A lone phenylalanine near the target's C-terminus marks one edge of a largely helical binding site, a nonpolar strip bordered by charged side chains. The target is a metal-sensitive transcriptional regulator from a Bacillota bacterium, or possibly one domain of it.

Target sequence: MTQINEHLNLKDEQVRKDLIQRLKRVEGQIRGIQNMIETGRSCDELLMQLAAAKAAVVNVAMTVLASETCRCLETSDMSNPNVNAVSDRLAQVFRKFS

The starting design was a 68-residue minibinder: SPSARQRELLLIFVEIVEYKYENGNTEDIKKALKKLASTHPAARKLEEALGDDDKFEEALEEVKEELQ

Predicted complex (target, then binder):
Amino acid sequence: MTQINEHLNLKDEQVRKDLIQRLKRVEGQIRGIQNMIETGRSCDELLMQLAAAKAAVVNVAMTVLASETCRCLETSDMSNPNVNAVSDRLAQVFRKFS
Amino acid sequence: SPSARQRELLLIFVEIVEYKYENGNTEDIKKALKKLASTHPAARKLEEALGDDDKFEEALEEVKEELQ
């Protein structure tokens, strides 16, 4: 029996490391935005950087969704109620980022 | 029904692949497509078309239509 939390946990070490590195880049973007505010950069420059940070976060989310959707599709047992619950959850979350 | 669930999941996956492709994240989608290509014809069609933008866009449209 597959636990719903196990399907939503990132078990692929390479995917996990990639996501952490992408998030470290987002941290740097946020710090740069903070500095832009402190030094009085223009609104146009600030909004451009905020948009870039938003896009970077959405890309992280899409990578997580791709990984978990792919894992669900690799199982042959679509009659499993746990797979149904994960499938419904993935569809719900995908709509929030699309 | 299990076949309906599989079709719904494939459609979600294809839409995620489309998003990543449009944003230039080809390496991520290549790995995912390769894992699924042996068991899912939709993934195989997309994997085979990857590398040619016109063919890949055409394959995306075909696969999405087939999964409707």

Every structure and binding outcome described here was computed by a predictive model, and none was measured. The binder's first helix lay along the strip, while its second sat against the target's Cys70, Leu73 and Glu74. Each mutant was made from, and compared with, the best design so far, called the incumbent. Swapped residues always belong to the binder, and the partners they touch belong to the target.

The first mutant, E15I+I16R, altered Glu15, which rested on the target's Phe94, and Ile16, which sat among Met62, Leu65, Ala66 and Phe94. The predicted effect was strongly negative, and the binder could not be placed reliably. Forcing arginine into a nonpolar patch was the likeliest cause, although neither swap was tested alone.

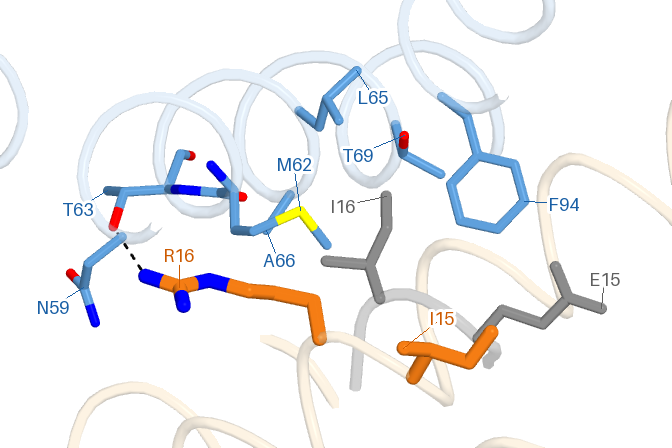
I16R and E15I, with old side chains in gray, new ones in orange, and target residues including Met62, Leu65 and Phe94 in blue. The close-ups each come from a single predicted structure, whose polar contacts are dashed; the discussion ignores those that don't recur across predictions.

In F13T+K35M, the outgoing Phe13 had touched Thr69 and Leu73, and Lys35 had touched Cys70. This mutant was less likely to bind, by the model, and its position was again uncertain. Threonine may have been too small and polar for that surface.

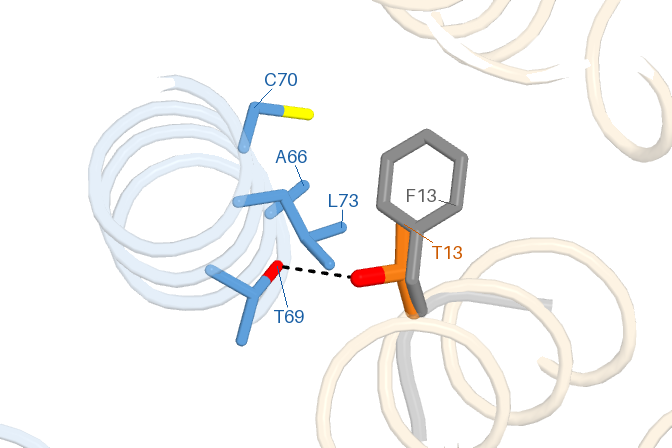
F13T beside the target's Thr69, Cys70 and Leu73.

P2Y+L36F replaced Pro2, which lay against Met78 and Ser79, and Leu36, which met Cys70, Leu73 and Glu74. The modelled interface deteriorated. Phe36 kept the same partners, but Tyr2 found no lasting one, and the binder's His40 lost its hydrogen bond to Leu73. Either the missing proline contact or crowding at position 36 could have been responsible.

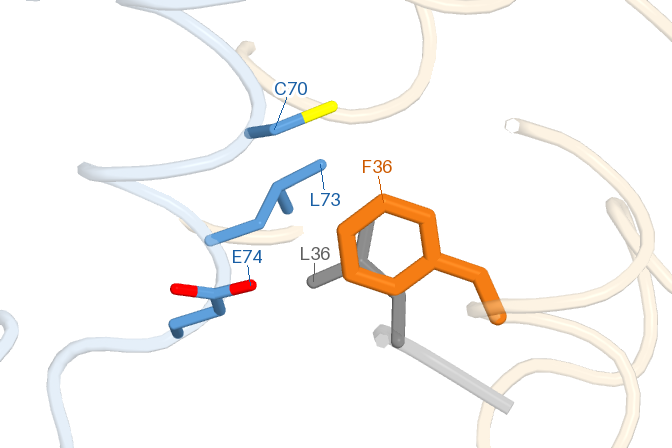
L36F with the target's Cys70, Leu73 and Glu74.

H40Y+R44K changed the loop residue His40, hydrogen-bonded to the Leu73 backbone, and Arg44, which had no regular partner. Predicted binding was essentially unchanged. Tyr40 kept the bond and also leaned on Leu73, apparently to little effect, while Lys44 stayed out of the interface.

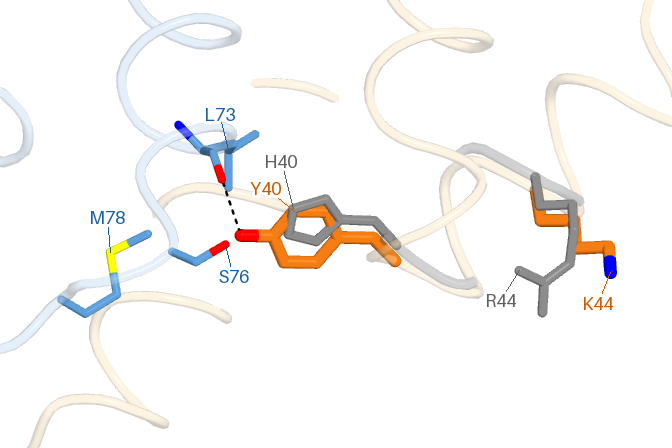
H40Y and R44K, shown with the target's Leu73, Ser76 and Met78.

E15R+H40Y combined the same loop swap, next to Leu73, with replacement of Glu15 on Phe94. The modelled interface improved, and this mutant became the incumbent. Arg15 stayed on Phe94, Tyr40 behaved as before, and the binder's Lys20 gained hydrogen bonds to Asn59 and contact with Met62. Since H40Y had made no difference alongside R44K, Arg15 probably contributed, though its own contacts did not show how.

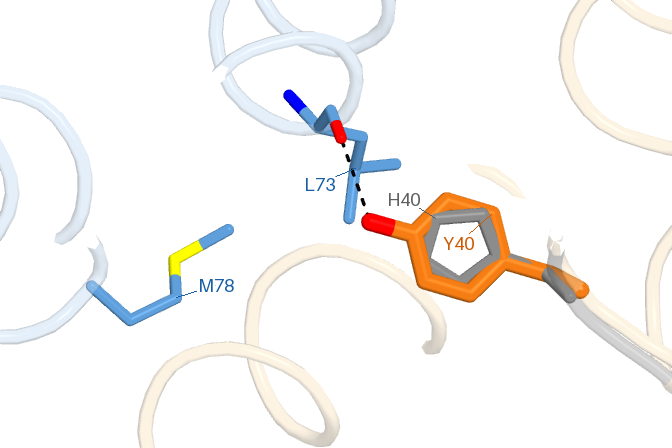
H40Y near the target's Leu73 and Met78.

I12A+K20Q removed Ile12, now against Leu90 and Ala91, and Lys20, which bonded to Asn59 and Thr63 and touched Met62, close to the similarly charged Arg22. The pair was predicted to weaken binding. Gln20 retained Met62 and Thr63 but not Asn59, and Ala12 no longer reached the target. Lost nonpolar packing at position 12 was a plausible reason.

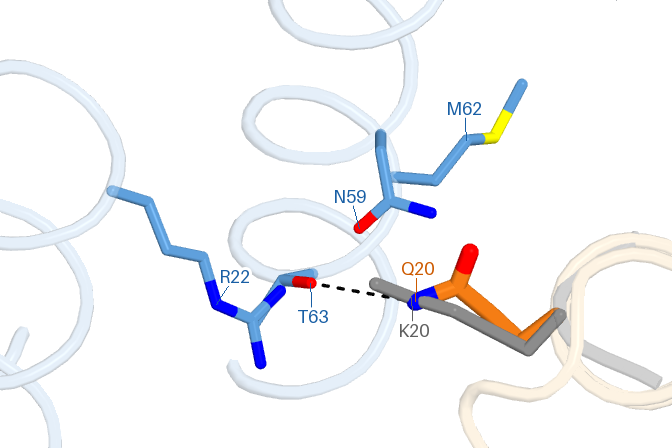
K20Q among the target's Arg22, Asn59, Met62 and Thr63.

L9F+Y40N exchanged Leu9, nestled among Cys72, Leu73, Met78 and Ser87, and Tyr40, which held Leu73. By the model, binding became far less likely. Phe9 added Val83, Val86 and Leu90 to its neighbours, whereas Asn40 let go of the target. The ring may have overfilled its pocket, the loop may have lost an anchor, or both.

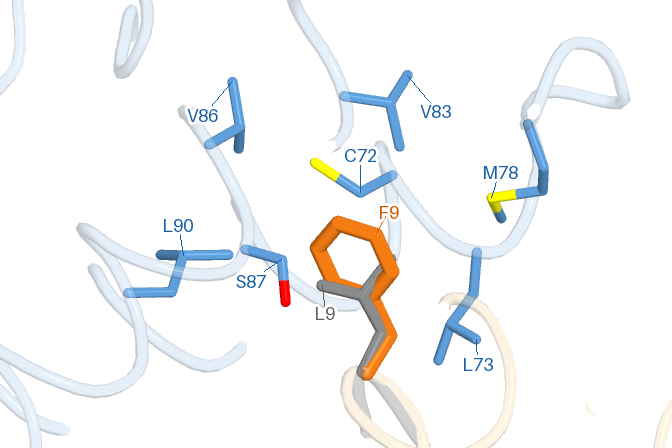
L9F surrounded by target residues including Cys72, Met78, Val86 and Leu90.

Before F13M+N25T, Phe13 rested on Ala66 and Thr69, and Asn25 only grazed Asn59. The predicted effect was negative. Met13 kept both partners and Thr25 had none, while the binder's Asp28 lost a hydrogen bond to Thr63 and its Lys31 a salt bridge to the target's Asp12. Contacts at the swapped positions offered no clear explanation.

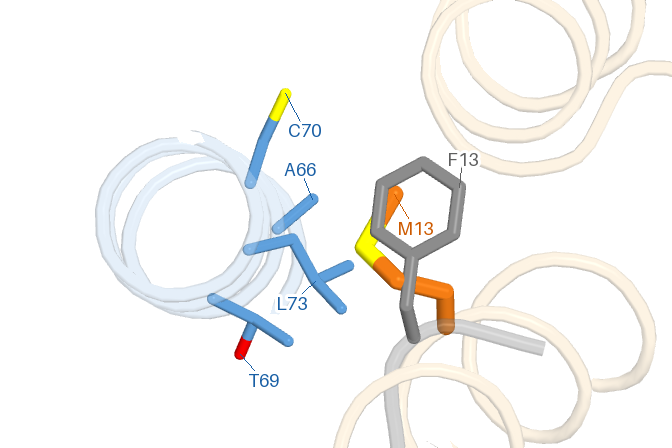
F13M alongside the target's Ala66, Thr69, Cys70 and Leu73.

A32G+L36Y concerned the second helix, where Ala32 touched Cys70 and Leu36 touched Cys70 and Leu73. The modelled interface deteriorated. Tyr36 formed hydrogen bonds to Glu74 and the Cys70 backbone but left Leu73, and Gly32 made no stable contact. The new bonds perhaps failed to repay the lost packing and glycine's tendency to loosen a helix.

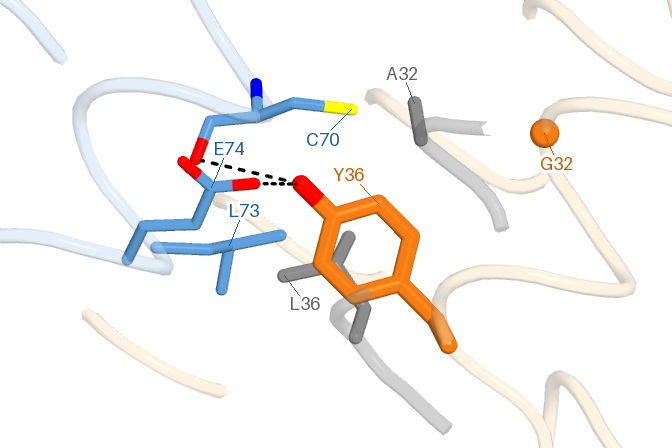
L36Y and A32G with the target's Cys70, Leu73 and Glu74.

A32M+K35Y replaced Ala32, on Cys70, and Lys35, then in a salt bridge with Glu74. The predicted effect was neutral. Met32 reached the target's Leu8 and Ala66, while Tyr35 met the target's Ile4 and Asn5 and hydrogen-bonded to Glu74. Added packing may have offset the missing salt bridge.

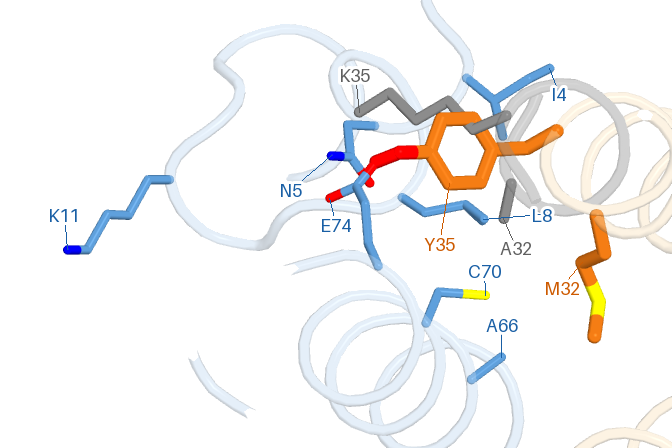
K35Y and A32M with target residues including Ile4, Leu8, Ala66 and Glu74.

R5V+A32L took away Arg5, hydrogen-bonded to Asn84 and the Met78 backbone, and again Ala32 beside Cys70. These swaps were predicted to strengthen binding, and both were carried forward. Val5 settled against Val83 and Asn84, Leu32 against Ala66, and the binder's Glu8 gained a hydrogen bond to Ser87. Nonpolar packing seemed to outweigh arginine's bonds, but the credit could not be divided.

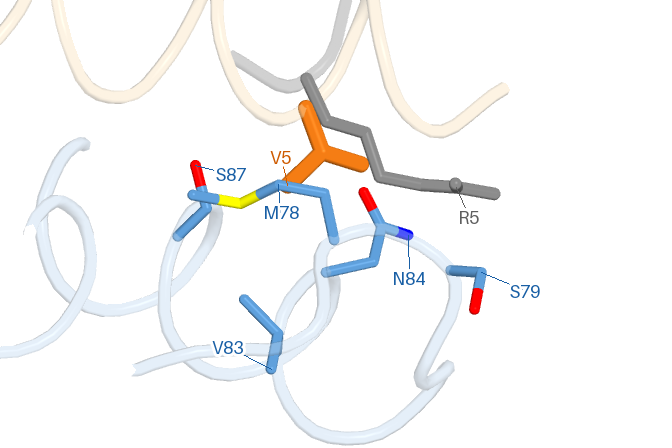
R5V near the target's Met78, Val83 and Asn84.

V5Y+E8N changed Val5, on Val83 and Asn84, and Glu8, which bonded to Ser87 but lay near the acidic Asp88. The mutant was less likely to bind, by the model. Tyr5 contacted Met78, Val83 and Ser87, and Asn8 merely brushed Ser87. The binder's Pro2 lost Ser79 and its Leu9 lost Met78, suggesting that the bulky ring displaced its neighbours.

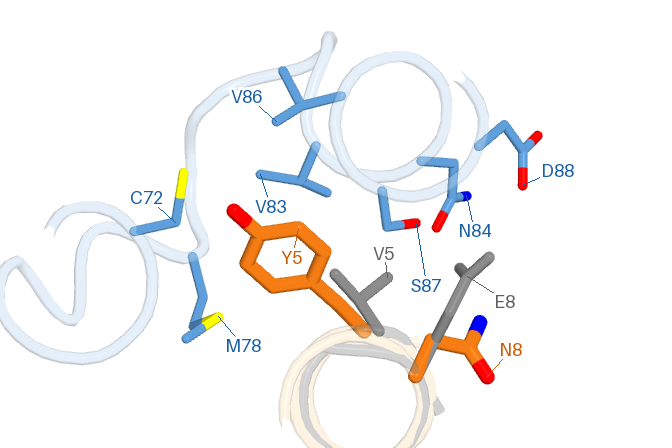
V5Y and E8N with target residues including Met78, Val83, Ser87 and Asp88.

I12R+K20L revisited Ile12, on Leu90 and Ala91, and Lys20, which engaged Asn59, Met62 and Thr63. Binding was predicted to weaken. Arg12 held only Ala91, and Leu20 lay on Met62 and Thr63 without hydrogen bonds. A charge probably suited the Leu90 surface poorly, and losing the Asn59 bond may have added to the cost.

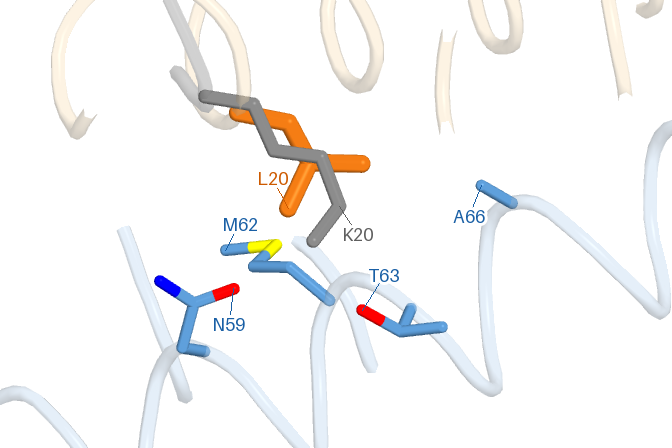
K20L beside the target's Asn59, Met62, Thr63 and Ala66.

V5I+F13L swapped Val5, still on Val83 and Asn84, and Phe13, by now on Cys70. The modelled interface held level. Ile5 additionally reached Met78, and Leu13 touched Leu73 instead of Cys70. Both positions appeared to accept these nonpolar substitutes, so an aromatic ring at 13 looked dispensable.

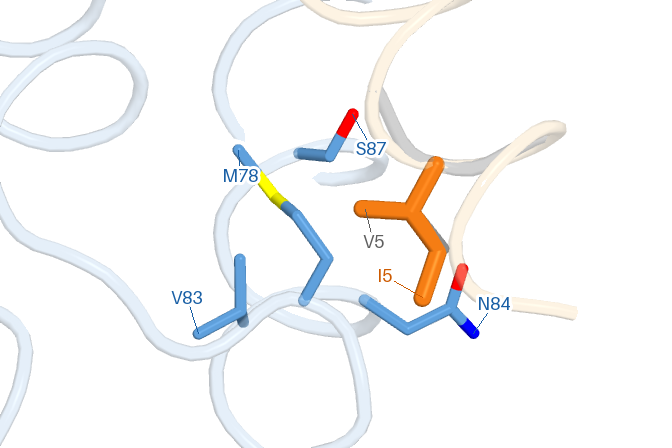
V5I among the target's Met78, Val83, Asn84 and Ser87.

E8K+K35R replaced Glu8, bonded to Ser87 near Asp88, and Lys35, now only skimming Cys70 and Glu74. The predicted effect was positive, making this the incumbent. Lys8 stayed against Ser87 and formed a salt bridge with Asp88, while Arg35 lay on Cys70 and paired with Glu74. Better charge matching at one or both sites was the likely reason.

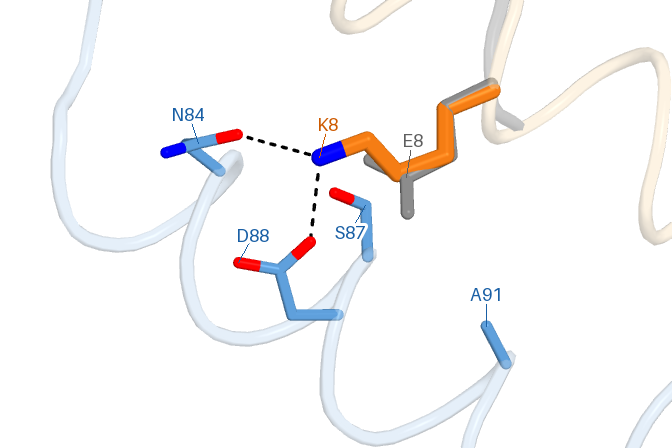
E8K with the target's Asn84, Ser87, Asp88 and Ala91.

K20W+Y21F altered Lys20, with its bonds to Asn59 and Thr63 and contact with Met62, and Tyr21, which had no consistent partner. By the model, binding was about as likely as before. Trp20 bonded to Asn59 and covered Met62, Thr63 and Ala66, and Phe21 remained uninvolved. The Asn59 bond may therefore matter more than a positive charge here.

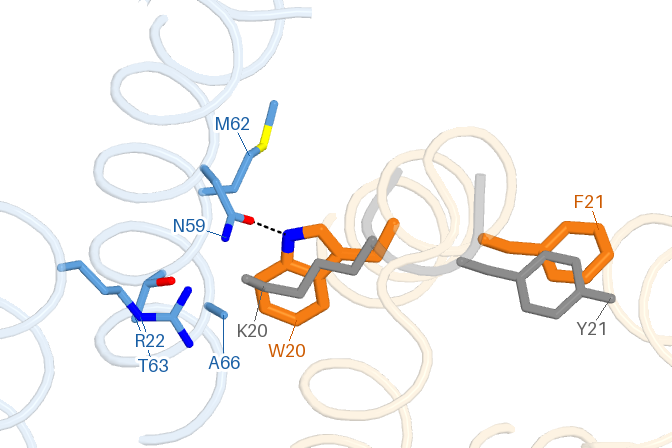
K20W and Y21F with target residues including Asn59, Met62, Thr63 and Ala66.

L32I+R35F exchanged Leu32, on Ala66, and Arg35, which engaged Cys70 and Glu74. The modelled interface deteriorated sharply. Ile32 lost touch with the target, and Phe35 lay on Cys70, Leu73 and Glu74 with no salt bridge. The binder shifted, its Pro2 leaving Met78 and Ser79. Because tyrosine at 35 had been tolerated alongside Met32, the damage may have come from losing the bridge and the position 32 contact together.

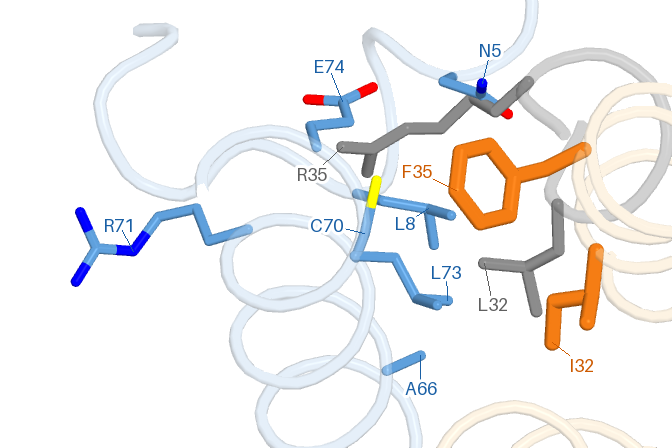
R35F and L32I with target residues including Ala66, Cys70, Leu73 and Glu74.

The best design overall carried R5V+E8K+E15R+A32L+K35R+H40Y. By the model it was far more likely to bind than the starting design, and its interface was predicted with confidence.

Final sequence: SPSAVQRKLLLIFVRIVEYKYENGNTEDIKKLLKRLASTYPAARKLEEALGDDDKFEEALEEVKEELQ

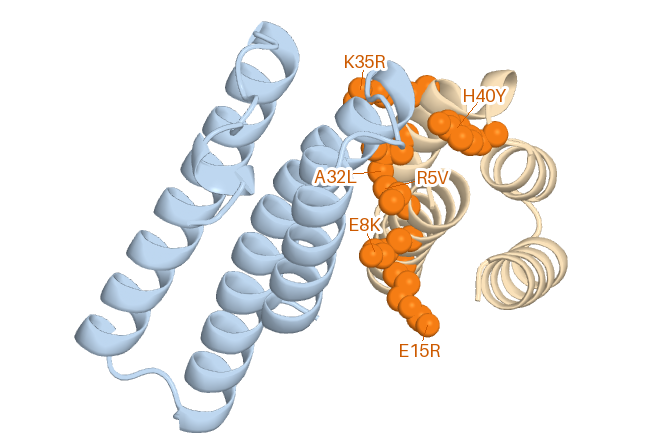
The whole final complex, with the target in pale blue, the binder in pale orange, and side chains that differ from the start as orange spheres.

The predictions favored a binder helix with a nonpolar face: Leu9 among the target's Cys72, Leu73 and Met78, Ile12 on Thr69, Leu90 and Ala91, phenylalanine or leucine at 13, and Ile16 between Met62 and Phe94. Pro2 and a valine or isoleucine at 5 covered one end of the strip, and Arg15 and Tyr19 the other. Further along the binder, Leu32 and Leu36 extended the packing, and tyrosine or histidine at 40 bonded to the target's Leu73 backbone. Around the rim, the predictions favored positive side chains at binder positions 8 and 35, facing Asp88 and Glu74, and a long hydrogen-bond donor at 20 that reached Asn59.

Since swaps came in pairs, the warnings are inferences. The predictions disfavored designs with arginine at binder position 12 or 16, aromatic rings at 2, 5, 9 or 36, or side chains at 12, 32 or 40 that fell short of the target.